# Design review: a minibinder against a Pseudomonas peptidase inhibitor

The target is a peptidase inhibitor from Pseudomonas.

Target sequence: MPNNPDQCDVSVAQYTLGQKCTPELLEEVRALANGAPVRATGPTYPSTFDRRPRRINLHTNADRIIISIHCG

Starting binder sequence: QNPGDIVIRIEYKNIKEKDKNTLKITVEGRTFTFPKNSTYEDGARVILKALGITVPVTFVADIESPDFIELVFRPQ

Predicted structure:
């Protein structure tokens, strides 16, 4: 099936769950997602309200451990 | 659980682009206009003030779900 151009592919990032979010890990996910936008979110990041359906969000806790992944 | 925590829930469907540089966000029946680059913390503090919550608070968490975000503040 072709990729859905209106939504991100969270599956490429599932391996990051439980890892410390680093700039290197973000670049790794971008590469696996064929250059799709990727950001980290969480209480220690300046997360913004804008929604981008094709952007992968690596959601982190206060220790920057990735605890969930979603599009937006 | 911290029983004094203040939670603002924002459903993603209630975040609308007003124009290329601004967002319109509806919370508890009230509509707010923000620059697109507004952070969760900055925007939520404006919302708290408008809702009458003026005590000093610390931003302690965001909780991202498929359909909404919850922004959690703790009174100082």
């Amino acid at each position: 099936m072709p990729n859905n151009p209106d939504q991100c592919d969270v599956s490429v990032a599932q391996y990051t769950l439980g890892q410390k979010c680093t700039p290197e890990l973000l670049e790794e996910v971008r590469a696996l997602a064929n250059g799709a936008p990727v950001r980290a979110t969480g209480p220690t990041y300046p997360s913004t309200f804008d929604r981008r359906p094709r952007r992968i969000n690596l959601h982190t806790n206060a220790d920057r451990i990735i605890i969930s992944i979603h599009c937006g | 659980q911290n029983p004094g925590d203040i939670v603002i829930r924002i459903e993603y469907k209630n975040i609308k682009e007003k124009d290329k540089n601004t967002l319109k966000i509806t919370v508890e029946g009230r509509t707010f206009t923000f620059p697109k680059n507004s952070t969760y913390e900055d925007g939520a503090r404006v919302i708290l003030k408008a809702l009458g919550i003026t005590v000093p608070v610390t931003f302690v968490a965001d909780i991202e779900s498929p359909d909404f975000i919850e922004l959690v503040f703790r009174p100082q």

All structures and binding effects here are computed rather than measured, and may be mistaken.

## 1. Mutant p.Ala61Asp

Binder Ala61, on strand 5, only grazes target Pro43. The binder bearing p.Ala61Asp is predicted to outperform the starting design by a wide margin, and it becomes the current lead.

Asp61 makes little contact itself, but its binder neighbours Phe59 and Asp62 now rest against target Pro43. The benefit is probably indirect, coming from the way strand 5 settles against this target loop.

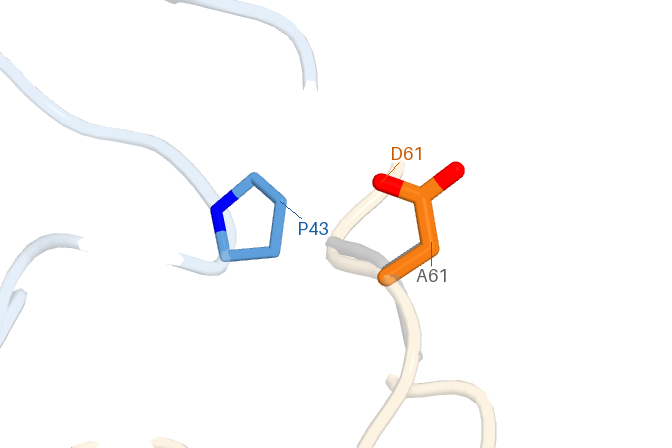
The p.Ala61Asp swap, with the old side chain in gray, the new one in orange and target Pro43 in blue. Here and below, any dashes link polar atoms that lie close in one sampled model; the text counts only contacts that most of the models share.

## 2. Mutant p.Tyr40His

Binder Tyr40, in helix 1, lies against target Ser47, Thr48 and Phe49 and shares a backbone hydrogen bond with Ser47. Introducing p.Tyr40His is expected to lower binding sharply, so the swap is set aside.

Histidine keeps those contacts and adds a hydrogen bond to the backbone of target Thr48. Farther away, binder Asp62 leaves target Pro43, and binder Glu64 loses its hydrogen bond to target His59. In this background, the losses along strand 5 may outweigh the local gain.

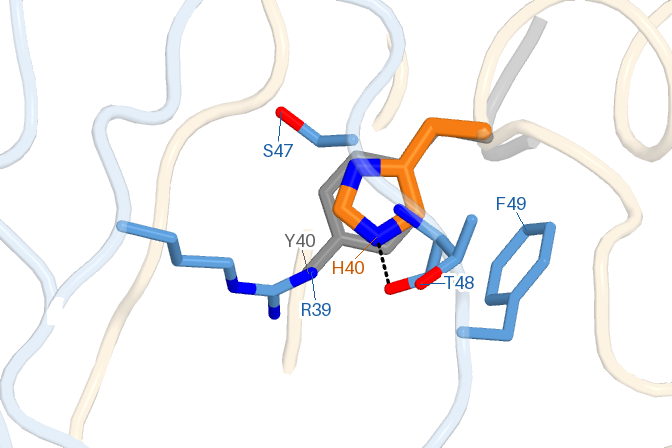
The p.Tyr40His swap beside target Arg39, Ser47, Thr48 and Phe49.

## 3. Mutant p.Asp62Trp

Binder Asp62, on strand 5, touches target Gly42 and Pro43 and hydrogen-bonds to target His59 through its backbone and side chain. With p.Asp62Trp, predicted affinity falls far below that of the current lead.

The mutant cannot be placed reliably on the target. Tryptophan lacks aspartate's ability to accept hydrogen bonds, and its bulk may be hard to fit so close to the target loop.

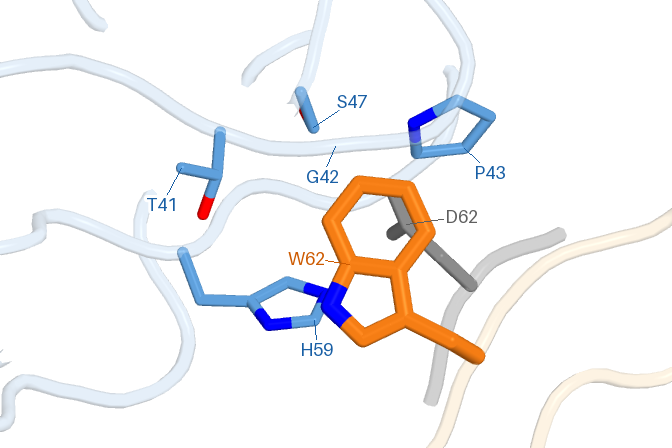
The p.Asp62Trp swap with target Thr41, Gly42, Pro43, Ser47 and His59.

## 4. Mutant p.Ile25Phe

Binder Ile25, on strand 3, is one of the nonpolar residues around target Phe49. Our model estimates that p.Ile25Phe greatly diminishes binding.

Phe25 finds no lasting contact with the target. Binder Ile15 and Phe34 now meet target Phe49 while binder Leu71 leaves it. Binder Thr39 gains contact with target Ser47, and the backbone of binder Asp62 loses its bond to target His59. The larger ring seems to rearrange the pocket around Phe49.

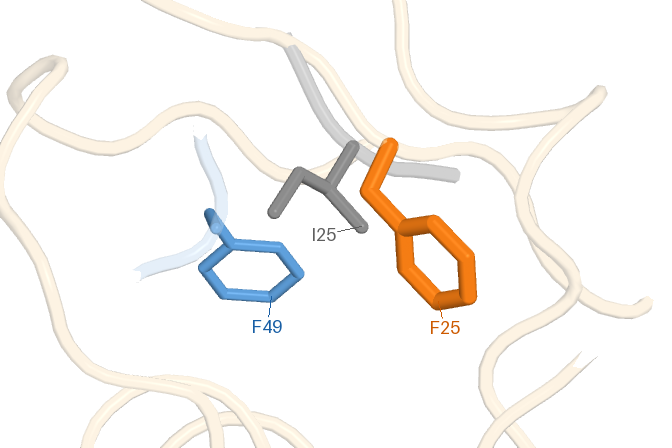
The p.Ile25Phe swap beside target Phe49.

## 5. Mutant p.Asp62Lys

The current lead still has Asp62 against target Gly42 and Pro43 and bonded to target His59. Were the binder to take on p.Asp62Lys, the predicted result would be a large loss of binding.

No dependable bound arrangement emerges. Lysine reverses the charge and lengthens the side chain. Taken with the tryptophan result, this suggests that the site suits a short hydrogen-bond acceptor.

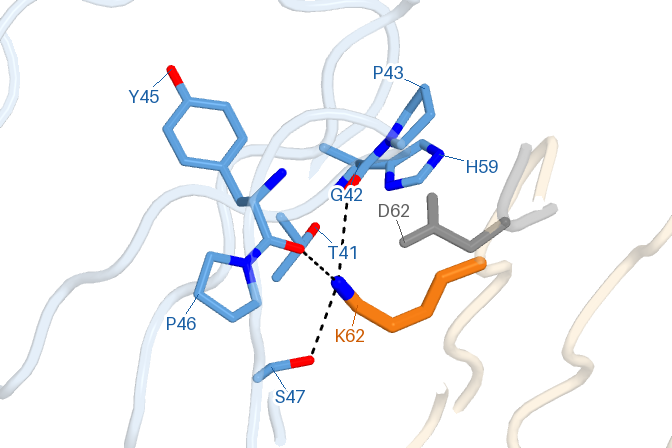
The p.Asp62Lys swap among target residues including Gly42, Pro43 and His59.

## 6. Mutant p.Leu23Glu

Binder Leu23, on strand 3, presses against target Phe49. The binder bearing p.Leu23Glu is predicted to fall far short of the current lead.

Glu23 gives up that contact and merely brushes target Asp50. Binder Phe34 and Ser38 come into contact with Phe49, and binder Leu71 loses it. A carboxylate is probably a poor fit here, since it removes nonpolar surface beside an aromatic ring and approaches another negative charge.

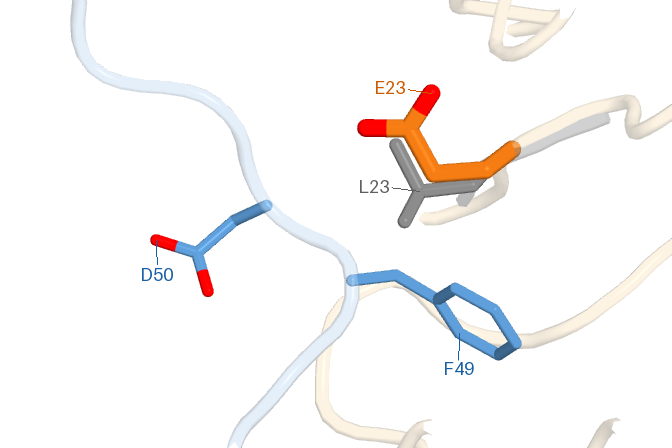
The p.Leu23Glu swap with target Phe49 and Asp50.

## 7. Mutant p.Tyr40Met

Binder Tyr40 lies along the target loop from Ser47 to Phe49, its backbone bonded to that of Ser47. Introducing p.Tyr40Met is expected to weaken binding severely.

Methionine preserves the local contacts, but the backbone bond between binder Ser38 and target Phe49 disappears, as do the bonds from binder Glu64 to target Thr41 and His59. A flat ring at position 40 may help align the wider interface in a way that a flexible chain cannot.

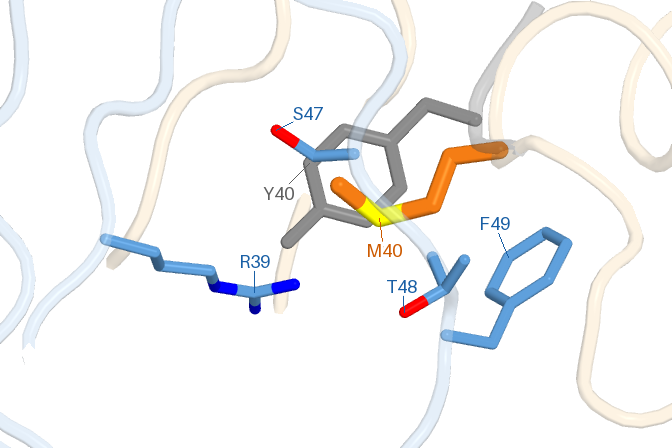
The p.Tyr40Met swap alongside target Arg39, Ser47, Thr48 and Phe49.

## 8. Mutant p.Ile15Thr

Binder Ile15, on strand 2, has only a glancing contact with target Phe49. In the event of p.Ile15Thr, affinity is predicted to decrease steeply.

The mutant's position on the target is uncertain, and so light a contact does not explain the loss. One possibility is that Ile15 supports the binder's nonpolar core, where a smaller, polar threonine would serve less well.

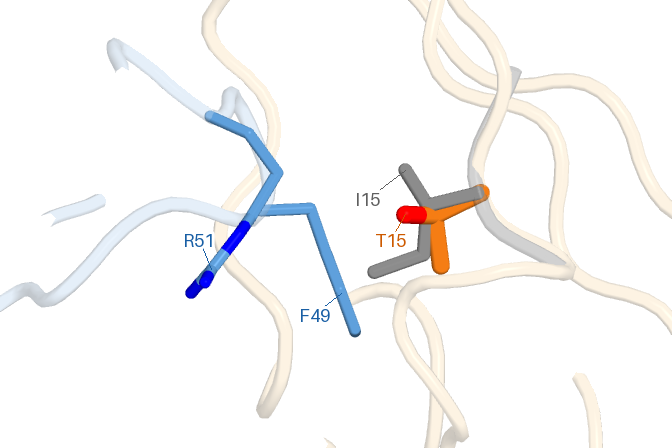
The p.Ile15Thr mutant laid onto the current lead's pose, with target Phe49 and Arg51.

## 9. Mutant p.Leu71Phe

Binder Leu71 reaches target Phe49 from strand 6. By our model's estimate, p.Leu71Phe diminishes binding by a large amount.

Phe71 still meets Phe49, but binder Phe59 loses contact with target Pro43. The extra bulk may shift the binder enough to loosen that separate patch, and pairing aromatic rings does not appear to compensate.

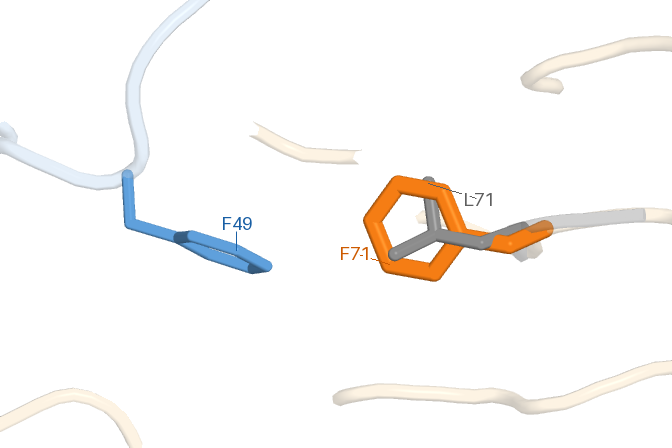
The p.Leu71Phe swap next to target Phe49.

## 10. Mutant p.Thr39Glu

Binder Thr39, in the loop before helix 1, rests on target Pro46. Were the binder to take on p.Thr39Glu, the modelled result would be a major loss of binding.

There is no trustworthy complex from which to read new contacts. Compact threonine plausibly fits against the proline ring better than a long, charged glutamate, especially where the neighbouring binder residues pair closely with the target backbone.

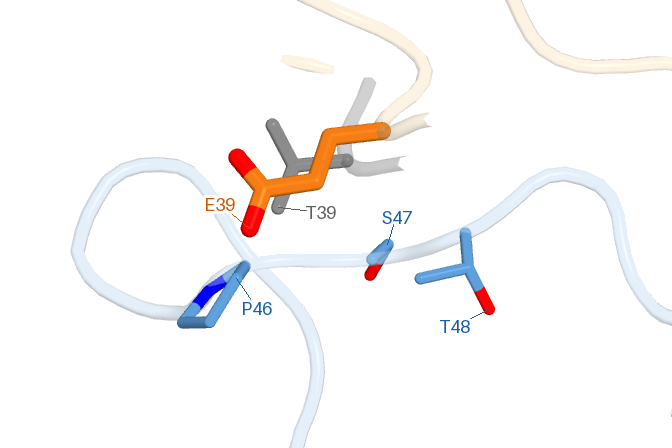
The p.Thr39Glu swap with target Pro46, Ser47 and Thr48.

## 11. Mutant p.Phe59Leu

In the current lead, Phe59 on strand 5 sits against target Pro43. The binder bearing p.Phe59Leu is predicted to underperform that lead by a wide margin.

Leu59 has no consistent target contact, and binder Leu71 comes away from target Phe49. New contacts form between binder Ser38 and target Phe49 and between binder Pro66 and target His70. Aromatic rings often stack well on proline, and leucine probably lacks the reach and flat face to do the same.

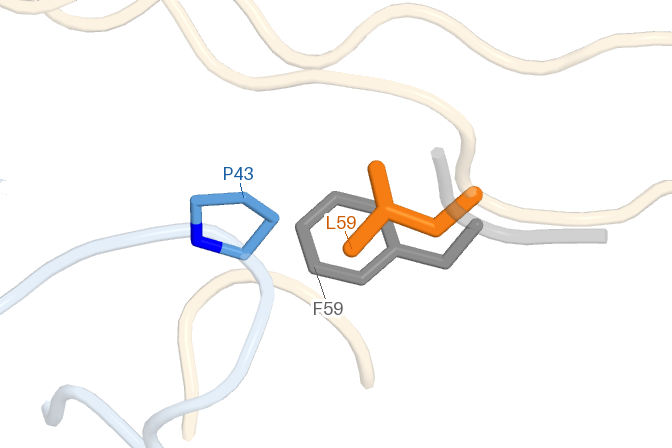
The p.Phe59Leu swap beside target Pro43.

## 12. Mutant p.Tyr40Phe

This swap removes only the hydroxyl from binder Tyr40, which touches target Ser47, Thr48 and Phe49. Introducing p.Tyr40Phe is expected to lower binding, though less than histidine or methionine does in the same background.

The local packing and the backbone bond to Ser47 survive. However, binder Glu64 loses its bond to target Thr41, and binder Leu71 leaves Phe49. The ring seems to do part of tyrosine's job, while the contacts show no direct role for the hydroxyl.

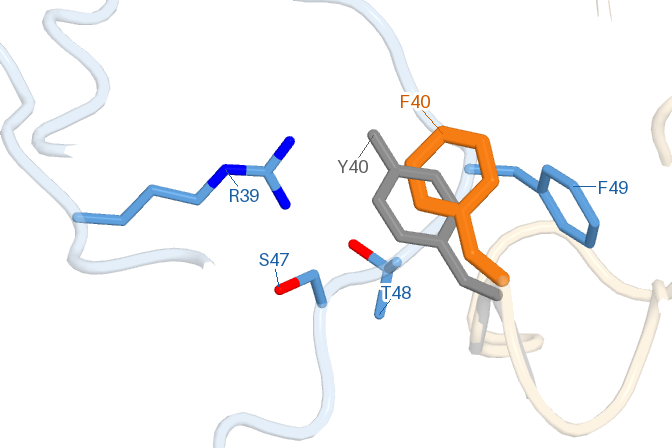
The p.Tyr40Phe swap with target Arg39, Ser47, Thr48 and Phe49.

## 13. Mutant p.Ala44Phe

Binder Ala44, in helix 1, scarcely reaches target Phe49. In the event of p.Ala44Phe, computed affinity drops far below that of the current lead.

The new ring does pack against Phe49, while binder Ile15 gains contact with target Arg51 and binder Leu23 with target Asp50. Yet binder Asp62 leaves target Pro43, and binder Glu64 loses its bond to target His59. Filling this space may tilt the binder at the expense of strand 5.

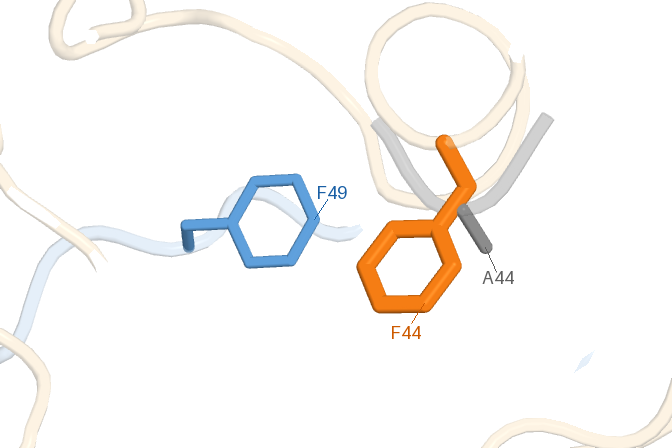
The p.Ala44Phe swap next to target Phe49.

## 14. Mutant p.Ser38Val

Binder Ser38, in the loop before helix 1, shares a backbone hydrogen bond with target Phe49. Our model estimates that p.Ser38Val boosts binding, so the current lead becomes p.Ala61Asp + p.Ser38Val.

Valine keeps the backbone bond and also packs against Phe49. Its small, branched side chain probably extends the nonpolar surface around that residue without crowding the pocket.

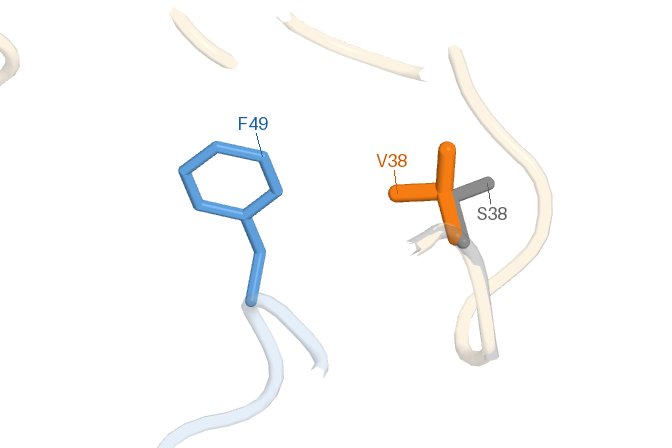
The p.Ser38Val swap beside target Phe49.

## 15. Mutant p.Ile25Asn

Binder Ile25 still contacts target Phe49 in the updated lead. Were the binder to take on p.Ile25Asn, the expected result would be a heavy loss of binding.

The mutant has no reliable placement on the target. Asparagine is close to isoleucine in size but puts a polar amide in a nonpolar pocket. With phenylalanine also faring poorly, the position appears to need both moderate size and hydrophobic character.

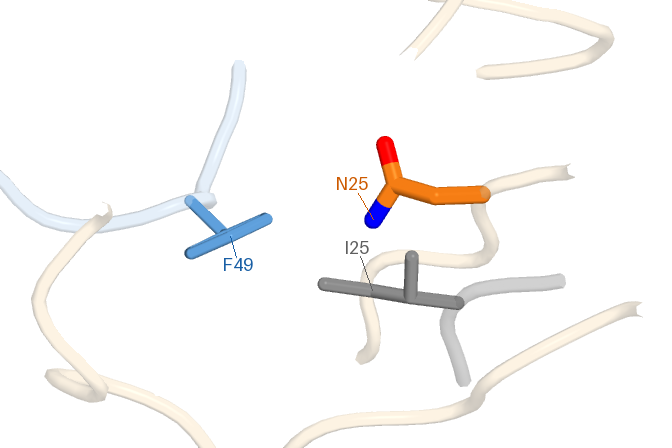
The p.Ile25Asn swap with target Phe49.

## 16. Mutant p.Tyr40His, in the Val38 background

With Val38 nearby, binder Tyr40 still touches target Ser47, Thr48 and Phe49 and pairs with the Ser47 backbone. The binder bearing p.Tyr40His is predicted to perform much like the current lead, which keeps its tyrosine.

Histidine again holds these contacts and adds a bond to the backbone of target Thr48. This time the loss is the side-chain bond from binder Asp62 to target His59. Only Val38 distinguishes this binder from mutant 2, so its added packing may make the smaller ring easier to tolerate.

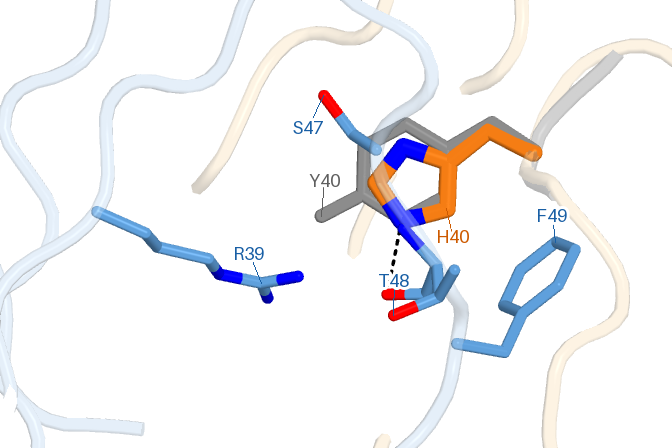
The p.Tyr40His swap alongside target Arg39, Ser47, Thr48 and Phe49.

## The final design and what the target wants

The best design of the series is p.Ala61Asp + p.Ser38Val, predicted to bind far better than the start.

Final binder sequence: QNPGDIVIRIEYKNIKEKDKNTLKITVEGRTFTFPKNVTYEDGARVILKALGITVPVTFVDDIESPDFIELVFRPQ

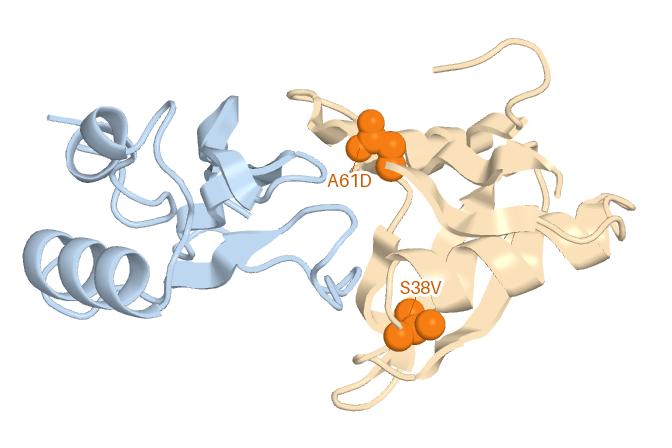
The whole final complex, with the target in pale blue, the binder in pale orange and the side chains that differ from the start as orange spheres.

The predictions favor a closely fitted nonpolar pocket for target Phe49, formed by binder Ile10, Leu23, Ile25, Val38, Tyr40 and Leu71. Backbone hydrogen bonds from binder Val38 to target Phe49 and from binder Tyr40 to target Ser47 hold the same loop. Tyrosine is the most dependable residue tried at binder position 40, with histidine matching it only alongside Val38. Compact binder Thr39 suits target Pro46. Binder Tyr12 and Lys36 touch target Arg51 and Asp50 respectively, though no swap tests them.

Along binder strand 5, the predictions favor an aromatic ring at position 59 and aspartates at 61 and 62. Asp61 appears to act indirectly, while Asp62 meets target Gly42, Pro43 and His59. Binder Glu64 adds a hydrogen bond to target Thr41.

They disfavor phenylalanine at binder positions 25, 44 and 71, polar or charged replacements at 15, 23 and 25, glutamate at 39, and bulky or positive side chains at 62. Several mutants gain a local contact yet lose predicted affinity, so the favored swaps are those that add packing while keeping both the pocket and strand 5 seated on the target.